# Side-chain chemistry at a minibinder interface with a YdhG-like domain

The site on this YdhG-like domain-containing protein from Micrococcales posed a mixed chemical problem. Its strands and loops interspersed aromatic rings with charges of both signs, so a binder had to cover nonpolar surface while accommodating the polar groups beside it. All structures were predictions, and effects on binding were computed from them rather than measured.

Target sequence: MTSTVDLYLDNLPDPWSRHTAEAVIIMIRESGALGEFIKWGSPYFSVNGRAVVKIHAAHDWIDVFFYRGSELRDPNELLGSEGKSSMRRVQIFRDQSVPDGVQDLIHQAIVHAERSGHSRDHE

Starting binder, a helical protein of 66 residues: SEEDEEKMFDLFMKYAYKLKGLPNKIRDKNTELLLKFFNDNVDSYKTVADFAAAAKKFYDKLIAQA

The two are predicted to dock like this:
């Protein structure tokens, strides 16, 4: 079964970008059952209607954005932004593979979103 | 709020998408400038609408320089 995210991967023209984005998406899919969407030409992934992770393909790197990245444990110091928002990213440059620890960040992000999205918050 | 930050980040992604068609290095540079604008200004405006107006002006300036 082909998703819109799978079509996005097929349409990335650069083999490195396609391979790297695919590796991250596999990690996401292995970590939980997330909603998968394309918005503004890039995939994002949600839990209970809450955005968790977004992938953006630049020419010279891949961004893995974590919407609540400021809340994640990051022992490998992969999250590079210290901005005013909760948004953080892992930036994977063209001469790199996906760094160790990205899957753990994804797992943490999904767990946090699942807790926040339970139905008791809707009453 | 978390919802407001998500909407503001979505505006960043919207404008990053609109850079499609620029040469690769210029597109990457301007994408980073847009992300910097978001990171610097997420709490600079009272409403998402005010942020959106400022983001549009910033984007228009970037495009005028290209």
């Amino acid at each position: 079964m082909t998703s819109t995210v799978d079509l996005y991967l097929d349409n990335l023209p650069d083999p490195w970008s396609r391979h790297t984005a695919e590796a991250v998406i596999i990690m996401i899919r292995e970590s939980g059952a997330l909603g998968e969407f394309i918005k503004w030409g890039s995939p994002y992934f949600s839990v209970n209607g809450r955005a968790v992770v977004k992938i953006h393909a630049a020419h010279d790197w891949i961004d893995v954005f974590f919407y609540r990245g400021s809340e994640l444990r990051d022992p490998n110091e992969l999250l590079g932004s210290e901005g005013k928002s909760s948004m953080r990213r892992v930036q994977i440059f063209r001469d790199q593979s996906v760094p160790d620890g990205v899957q753990d960040l994804i797992h943490q992000a999904i767990v946090h979103a699942e807790r926040s999205g339970h139905s008791r918050d809707h009453e | 709020s978390e919802e407001d930050e998500e909407k503001m980040f979505d505006l960043f992604m919207k404008y990053a998408y609109k850079l499609k068609g620029l040469p690769n290095k210029i597109r990457d540079k301007n994408t980073e400038l847009l992300l910097k604008f978001f990171n610097d200004n997420v709490d600079s405006y009272k409403t998402v609408a005010d942020f959106a107006a400022a983001a549009k002006k910033f984007y228009d300036k970037l495009i005028a320089q290209a």

Each variant was made from, and compared with, the best design up to that point, termed the reference.

## Helix 3 and the middle of helix 2

F58L replaced a binder phenylalanine in helix 3 that had no persistent contact with the target. After the mutation, the binder was predicted to bind more tightly, and the variant became the reference. The leucine also stayed clear of the target, so direct contacts did not explain the gain.

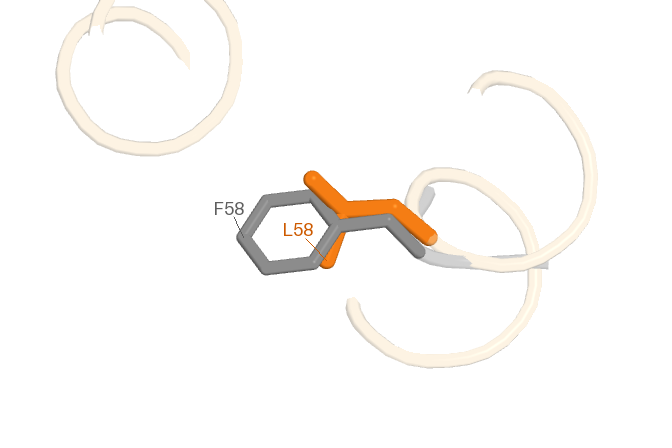
Binder mutation F58L, with the old side chain gray and the new one orange; target residues, blue in the close-ups, were too distant to draw. In every panel, a dashed line is a polar contact in that particular model; the text counts only contacts that most of the models share.

E32Q neutralized a helix 2 glutamate that lay against target W61, near target D63, and formed a salt bridge with target R89. The change was computed to be neutral for binding and was not kept. Glutamine preserved the W61 packing, and losing the attraction to R89 may have been offset by relieving repulsion from D63.

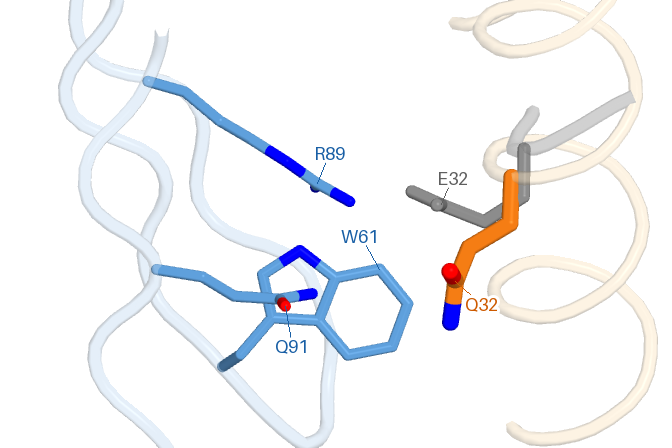
Binder mutation E32Q with target W61, R89 and Q91.

## Along helix 1

K14Y put an aromatic ring in place of a lysine that rested on target W40. According to the prediction, this made the binder no better or worse at holding the target. Tyrosine also lay on W40, apparently offering little beyond the lysine's hydrocarbon stem.

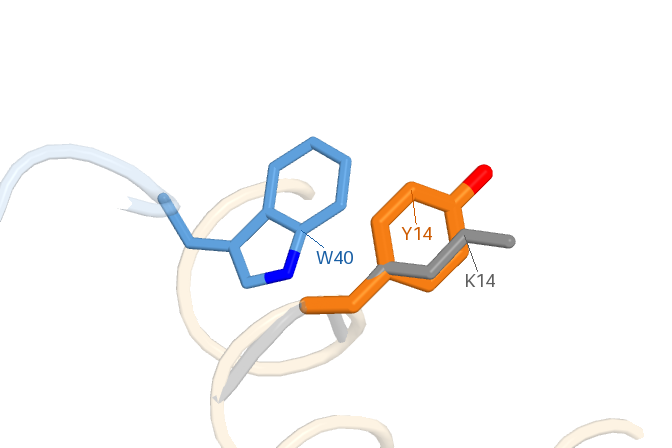
Binder mutation K14Y with target W40.

K14H substituted a smaller ring for the same lysine on target W40. The variant showed unchanged predicted binding, and K14 remained. Histidine maintained the contact, suggesting that this surface accepted quite different side chains.

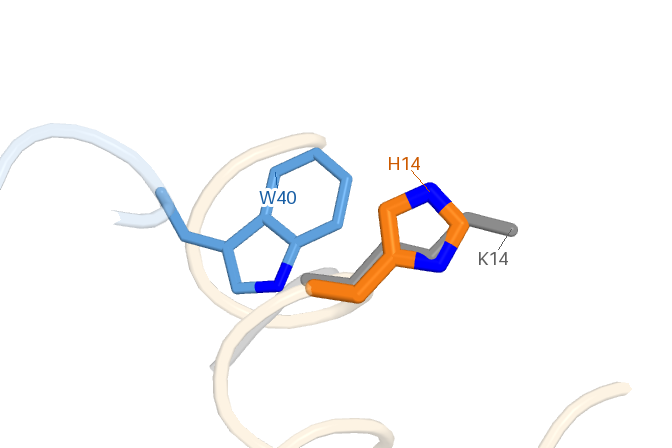
Binder mutation K14H with target W40.

E2K reversed the charge of a glutamate near the binder's N-terminus that had paired with target R50 and R68. No effect on binding was predicted, and the mutation was set aside. The lysine sat near the like charge of R68 but formed a salt bridge with target E71, which plausibly compensated.

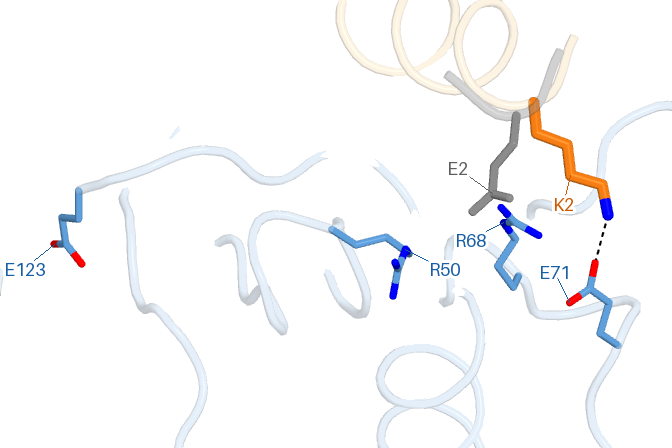
Binder mutation E2K with target R50, R68, E71 and E123.

E5T shortened a glutamate that had packed against target S85 and hydrogen-bonded to target S86. The resulting binder was expected to bind more tightly and became the reference. Threonine only grazed S85. Elsewhere, binder F12 met target F65 and binder D28 gained a hydrogen bond to the backbone of target D60, but both contacts had also appeared with E32Q without benefit. The cause remained uncertain, although the glutamate's hydrogen bonds were evidently dispensable.

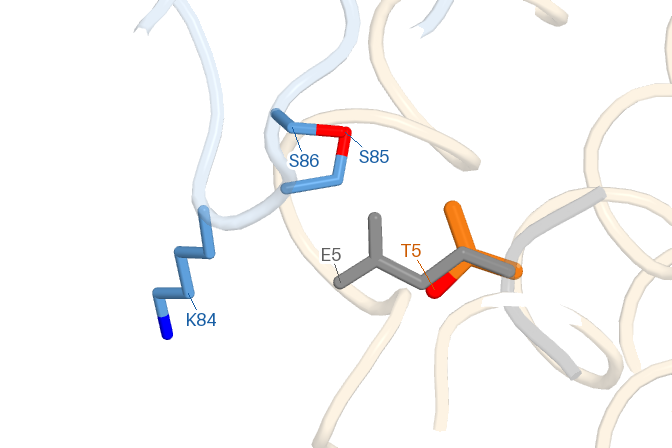
Binder mutation E5T with target K84, S85 and S86.

## Helix 3 and the C-terminal part of helix 2

D60E lengthened the binder's own D60, a helix 3 residue with no lasting target contact. The change was neutral for modelled binding and was not adopted. Glutamate carried the same charge and likewise stayed off the interface.

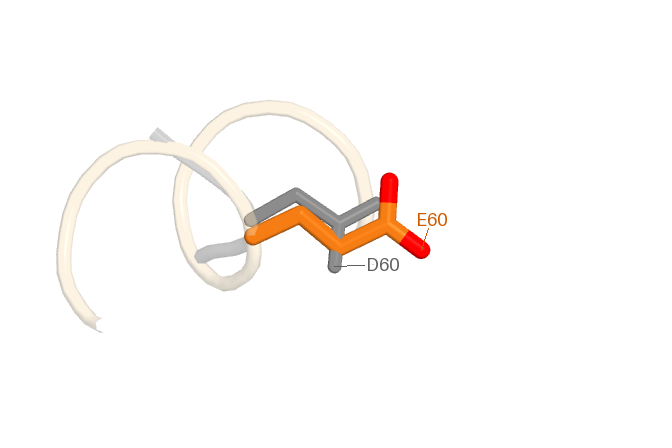
Binder mutation D60E, with no target residue near enough to draw.

D40N removed the charge from a binder aspartate at the end of helix 2 that lightly brushed target K84. The prediction left the binder's hold on the target about the same, and D40 was retained. Asparagine made similarly slight contact, implying that the charge contributed little.

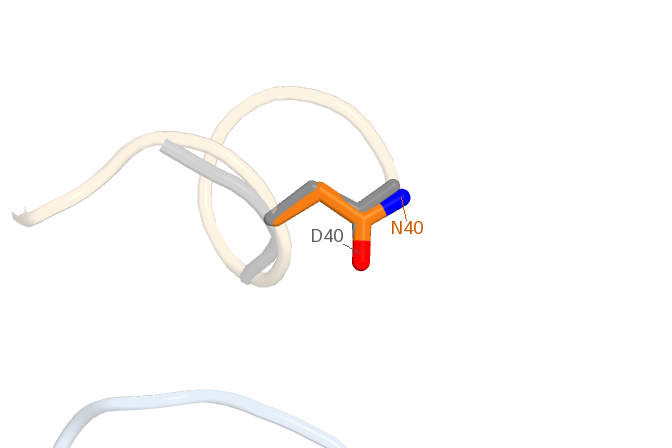
Binder mutation D40N, with no target residue close enough to be shown.

L35W enlarged a helix 2 leucine that packed against target F65 and R89. The variant showed improved predicted binding and became the reference. Tryptophan kept those partners and also reached target M87, while binder F9 gained contact with target K54. The broad indole ring probably covered this patch more fully, outweighing the contacts that binder N39 lost with target G83 and K84.

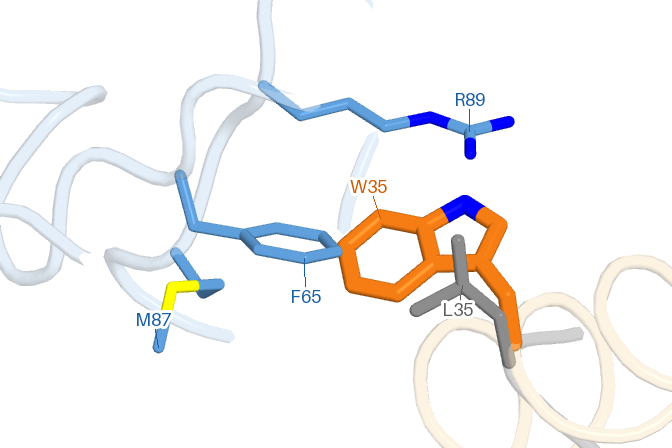
Binder mutation L35W with target F65, M87 and R89.

## The middle and start of helix 1

M13K introduced a positive charge where methionine had nestled among target W40, K54 and H56. The mutation was predicted to be unfavorable and was rejected. Lysine touched the same residues and target F65 as well, but placing its charge among aromatic rings and beside K54 likely cost more than the packing returned.

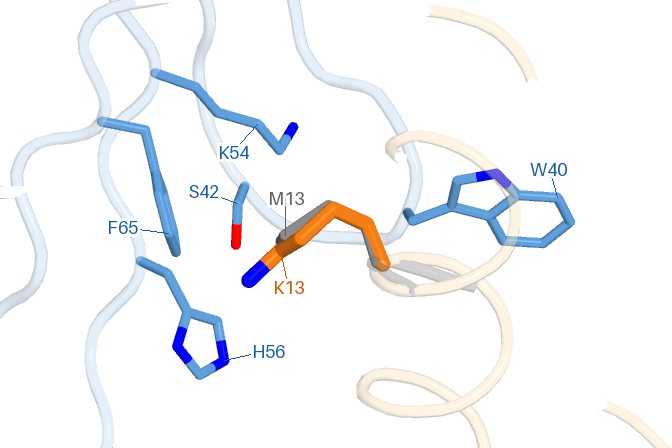
Binder mutation M13K with target W40, S42, K54, H56 and F65.

E2I placed a branched hydrocarbon where the reference's glutamate packed and formed a salt bridge with target R68. The binder was expected to bind as before, so the reference stood. Isoleucine barely reached target R50 and R68, suggesting that this peripheral salt bridge was worth little.

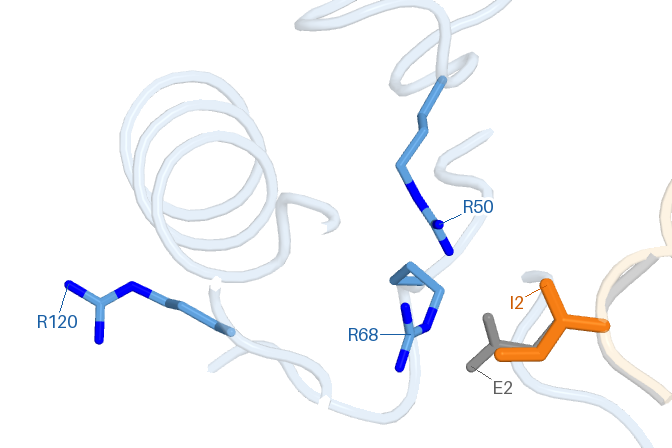
Binder mutation E2I with target R50, R68 and R120.

## Helix 2 beside the target's H59 loop

R27L replaced a binder arginine that only skimmed target H59. The change was computed to be neutral and was not carried forward. Leucine made no stable target contact, although binder T31 now touched target W61. The arginine had probably been too marginal to matter.

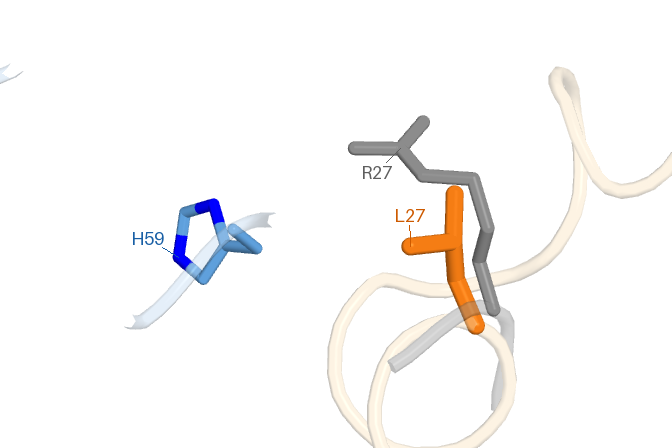
Binder mutation R27L with target H59.

D28E extended a binder aspartate that packed on target H59 and W61 and hydrogen-bonded to the backbone of target H59 and D60, close to the latter's negative charge. In the prediction, the binder held the target no better or worse, and D28 stayed. Glutamate preserved the backbone bonds and added packing on target A58 and D60, but binder N24 lost its hydrogen bond to H59, perhaps an even exchange.

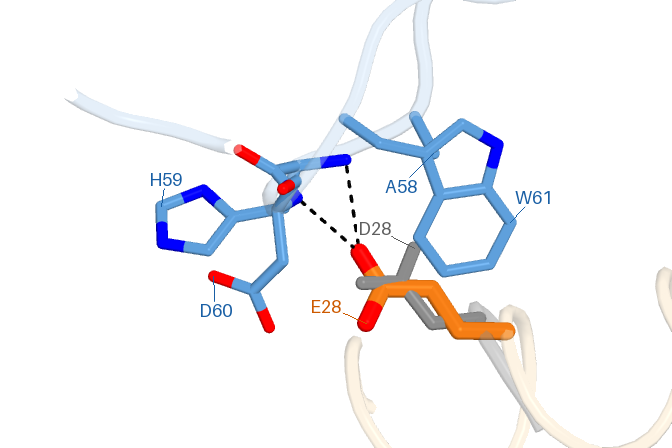
Binder mutation D28E with target A58, H59, D60 and W61.

## Helix 1 across the target's strands and their edge

M13E put a negative charge in place of the methionine lying among target W40, K54 and H56. The variant showed reduced predicted binding and was discarded. Glutamate formed a salt bridge with K54 but lost H56, and binder D10 no longer packed on target K39. Since both charges had fared worse than methionine, the likely penalty was stripping water from a charged group, which even ion pairing did not repay.

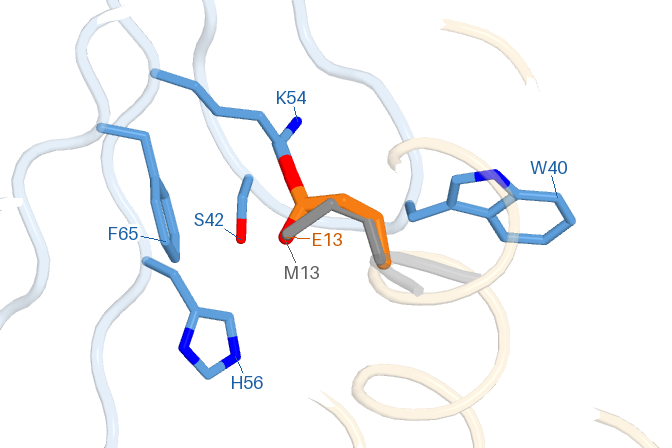
Binder mutation M13E with target W40, S42, K54, H56 and F65.

F9I exchanged the ring contacting target K54, F65, Y67 and M87 for a smaller, branched side chain. It was predicted to be strongly unfavorable and was not kept. Isoleucine retained Y67 and M87 but lost K54 and F65, presumably leaving the pocket underfilled.

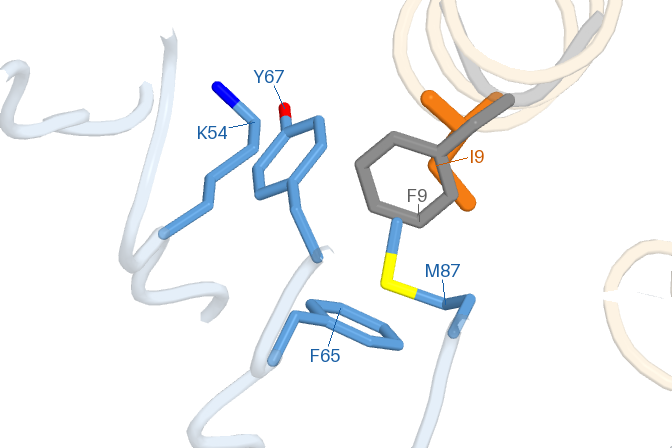
Binder mutation F9I with target K54, F65, Y67 and M87.

F9W offered the same pocket a larger ring than phenylalanine. After this mutation, the binder was expected to bind far more loosely, and F9 was retained. Tryptophan packed only on target M87 and made a backbone hydrogen bond with target K54. Contacts also shifted elsewhere, with binder F38 leaving M87. Together with F9I, this suggested a pocket that required a particular shape as well as hydrophobicity.

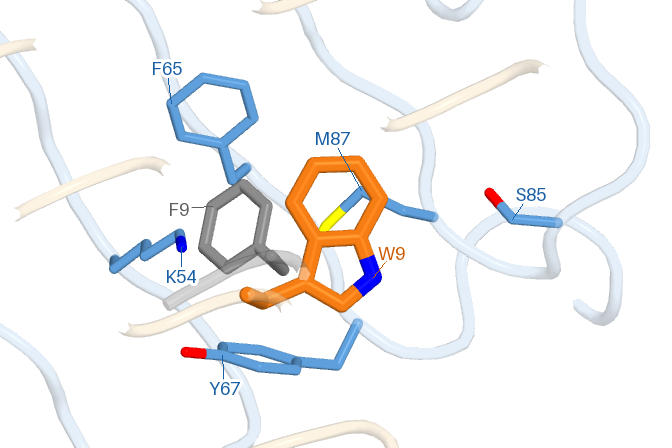
Binder mutation F9W with target K54, F65, Y67, S85 and M87.

E2L substituted leucine for the glutamate paired with target R68. The change was neutral for predicted binding and was not adopted. Leucine made only glancing contact with target R68 and S86, again consistent with a tolerant position at the rim.

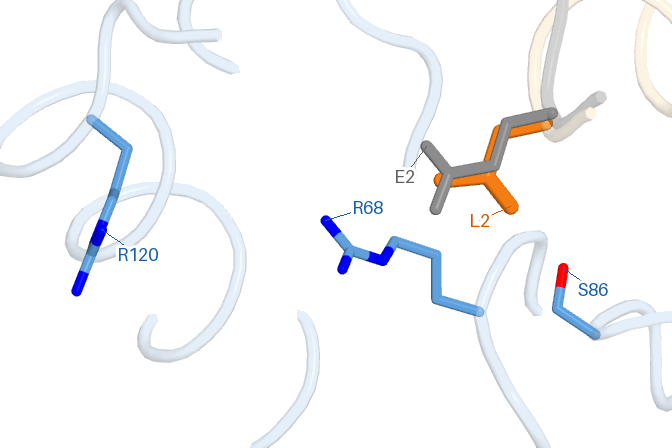
Binder mutation E2L with target R68, S86 and R120.

## The assembled interface

The best design combined E5T/L35W/F58L. Its interface was modelled with confidence, and it was predicted to bind far better than the starting binder.

Final binder sequence: SEEDTEKMFDLFMKYAYKLKGLPNKIRDKNTELLWKFFNDNVDSYKTVADFAAAAKKLYDKLIAQA

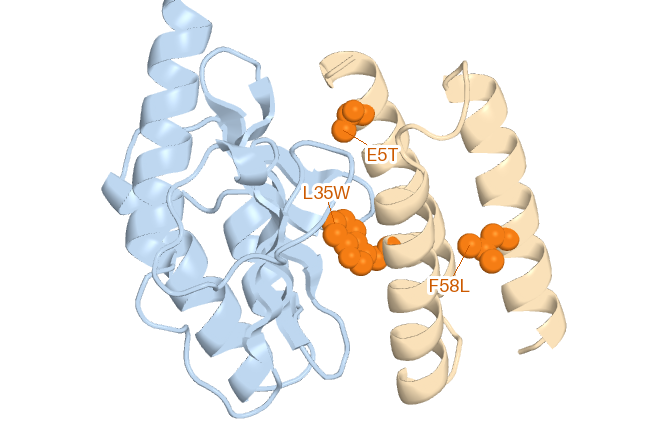
The final complex, with the target pale blue, the binder pale orange and the side chains of E5T/L35W/F58L as orange spheres.

The predictions favored a fitted nonpolar center built on binder positions 9, 13 and 35. Position 9 was best served by phenylalanine against target K54, F65, Y67 and M87, position 13 by uncharged methionine among target W40, K54 and H56, and position 35 by tryptophan across target F65, M87 and R89. Threonine was preferred to glutamate at binder position 5 and leucine to phenylalanine at 58, for reasons the contacts left open.

Around this center, either acidic residue at binder position 28 engaged the backbone of the target's H59 loop, and positions 2, 14, 27, 32, 40 and 60 tolerated the substitutions tried. The salt bridges from binder D10 to target K39 and binder D43 to target K84 were present but untested. The predictions argued against a charge of either sign at position 13, even with a salt bridge available, and most strongly against making the side chain at position 9 smaller or larger.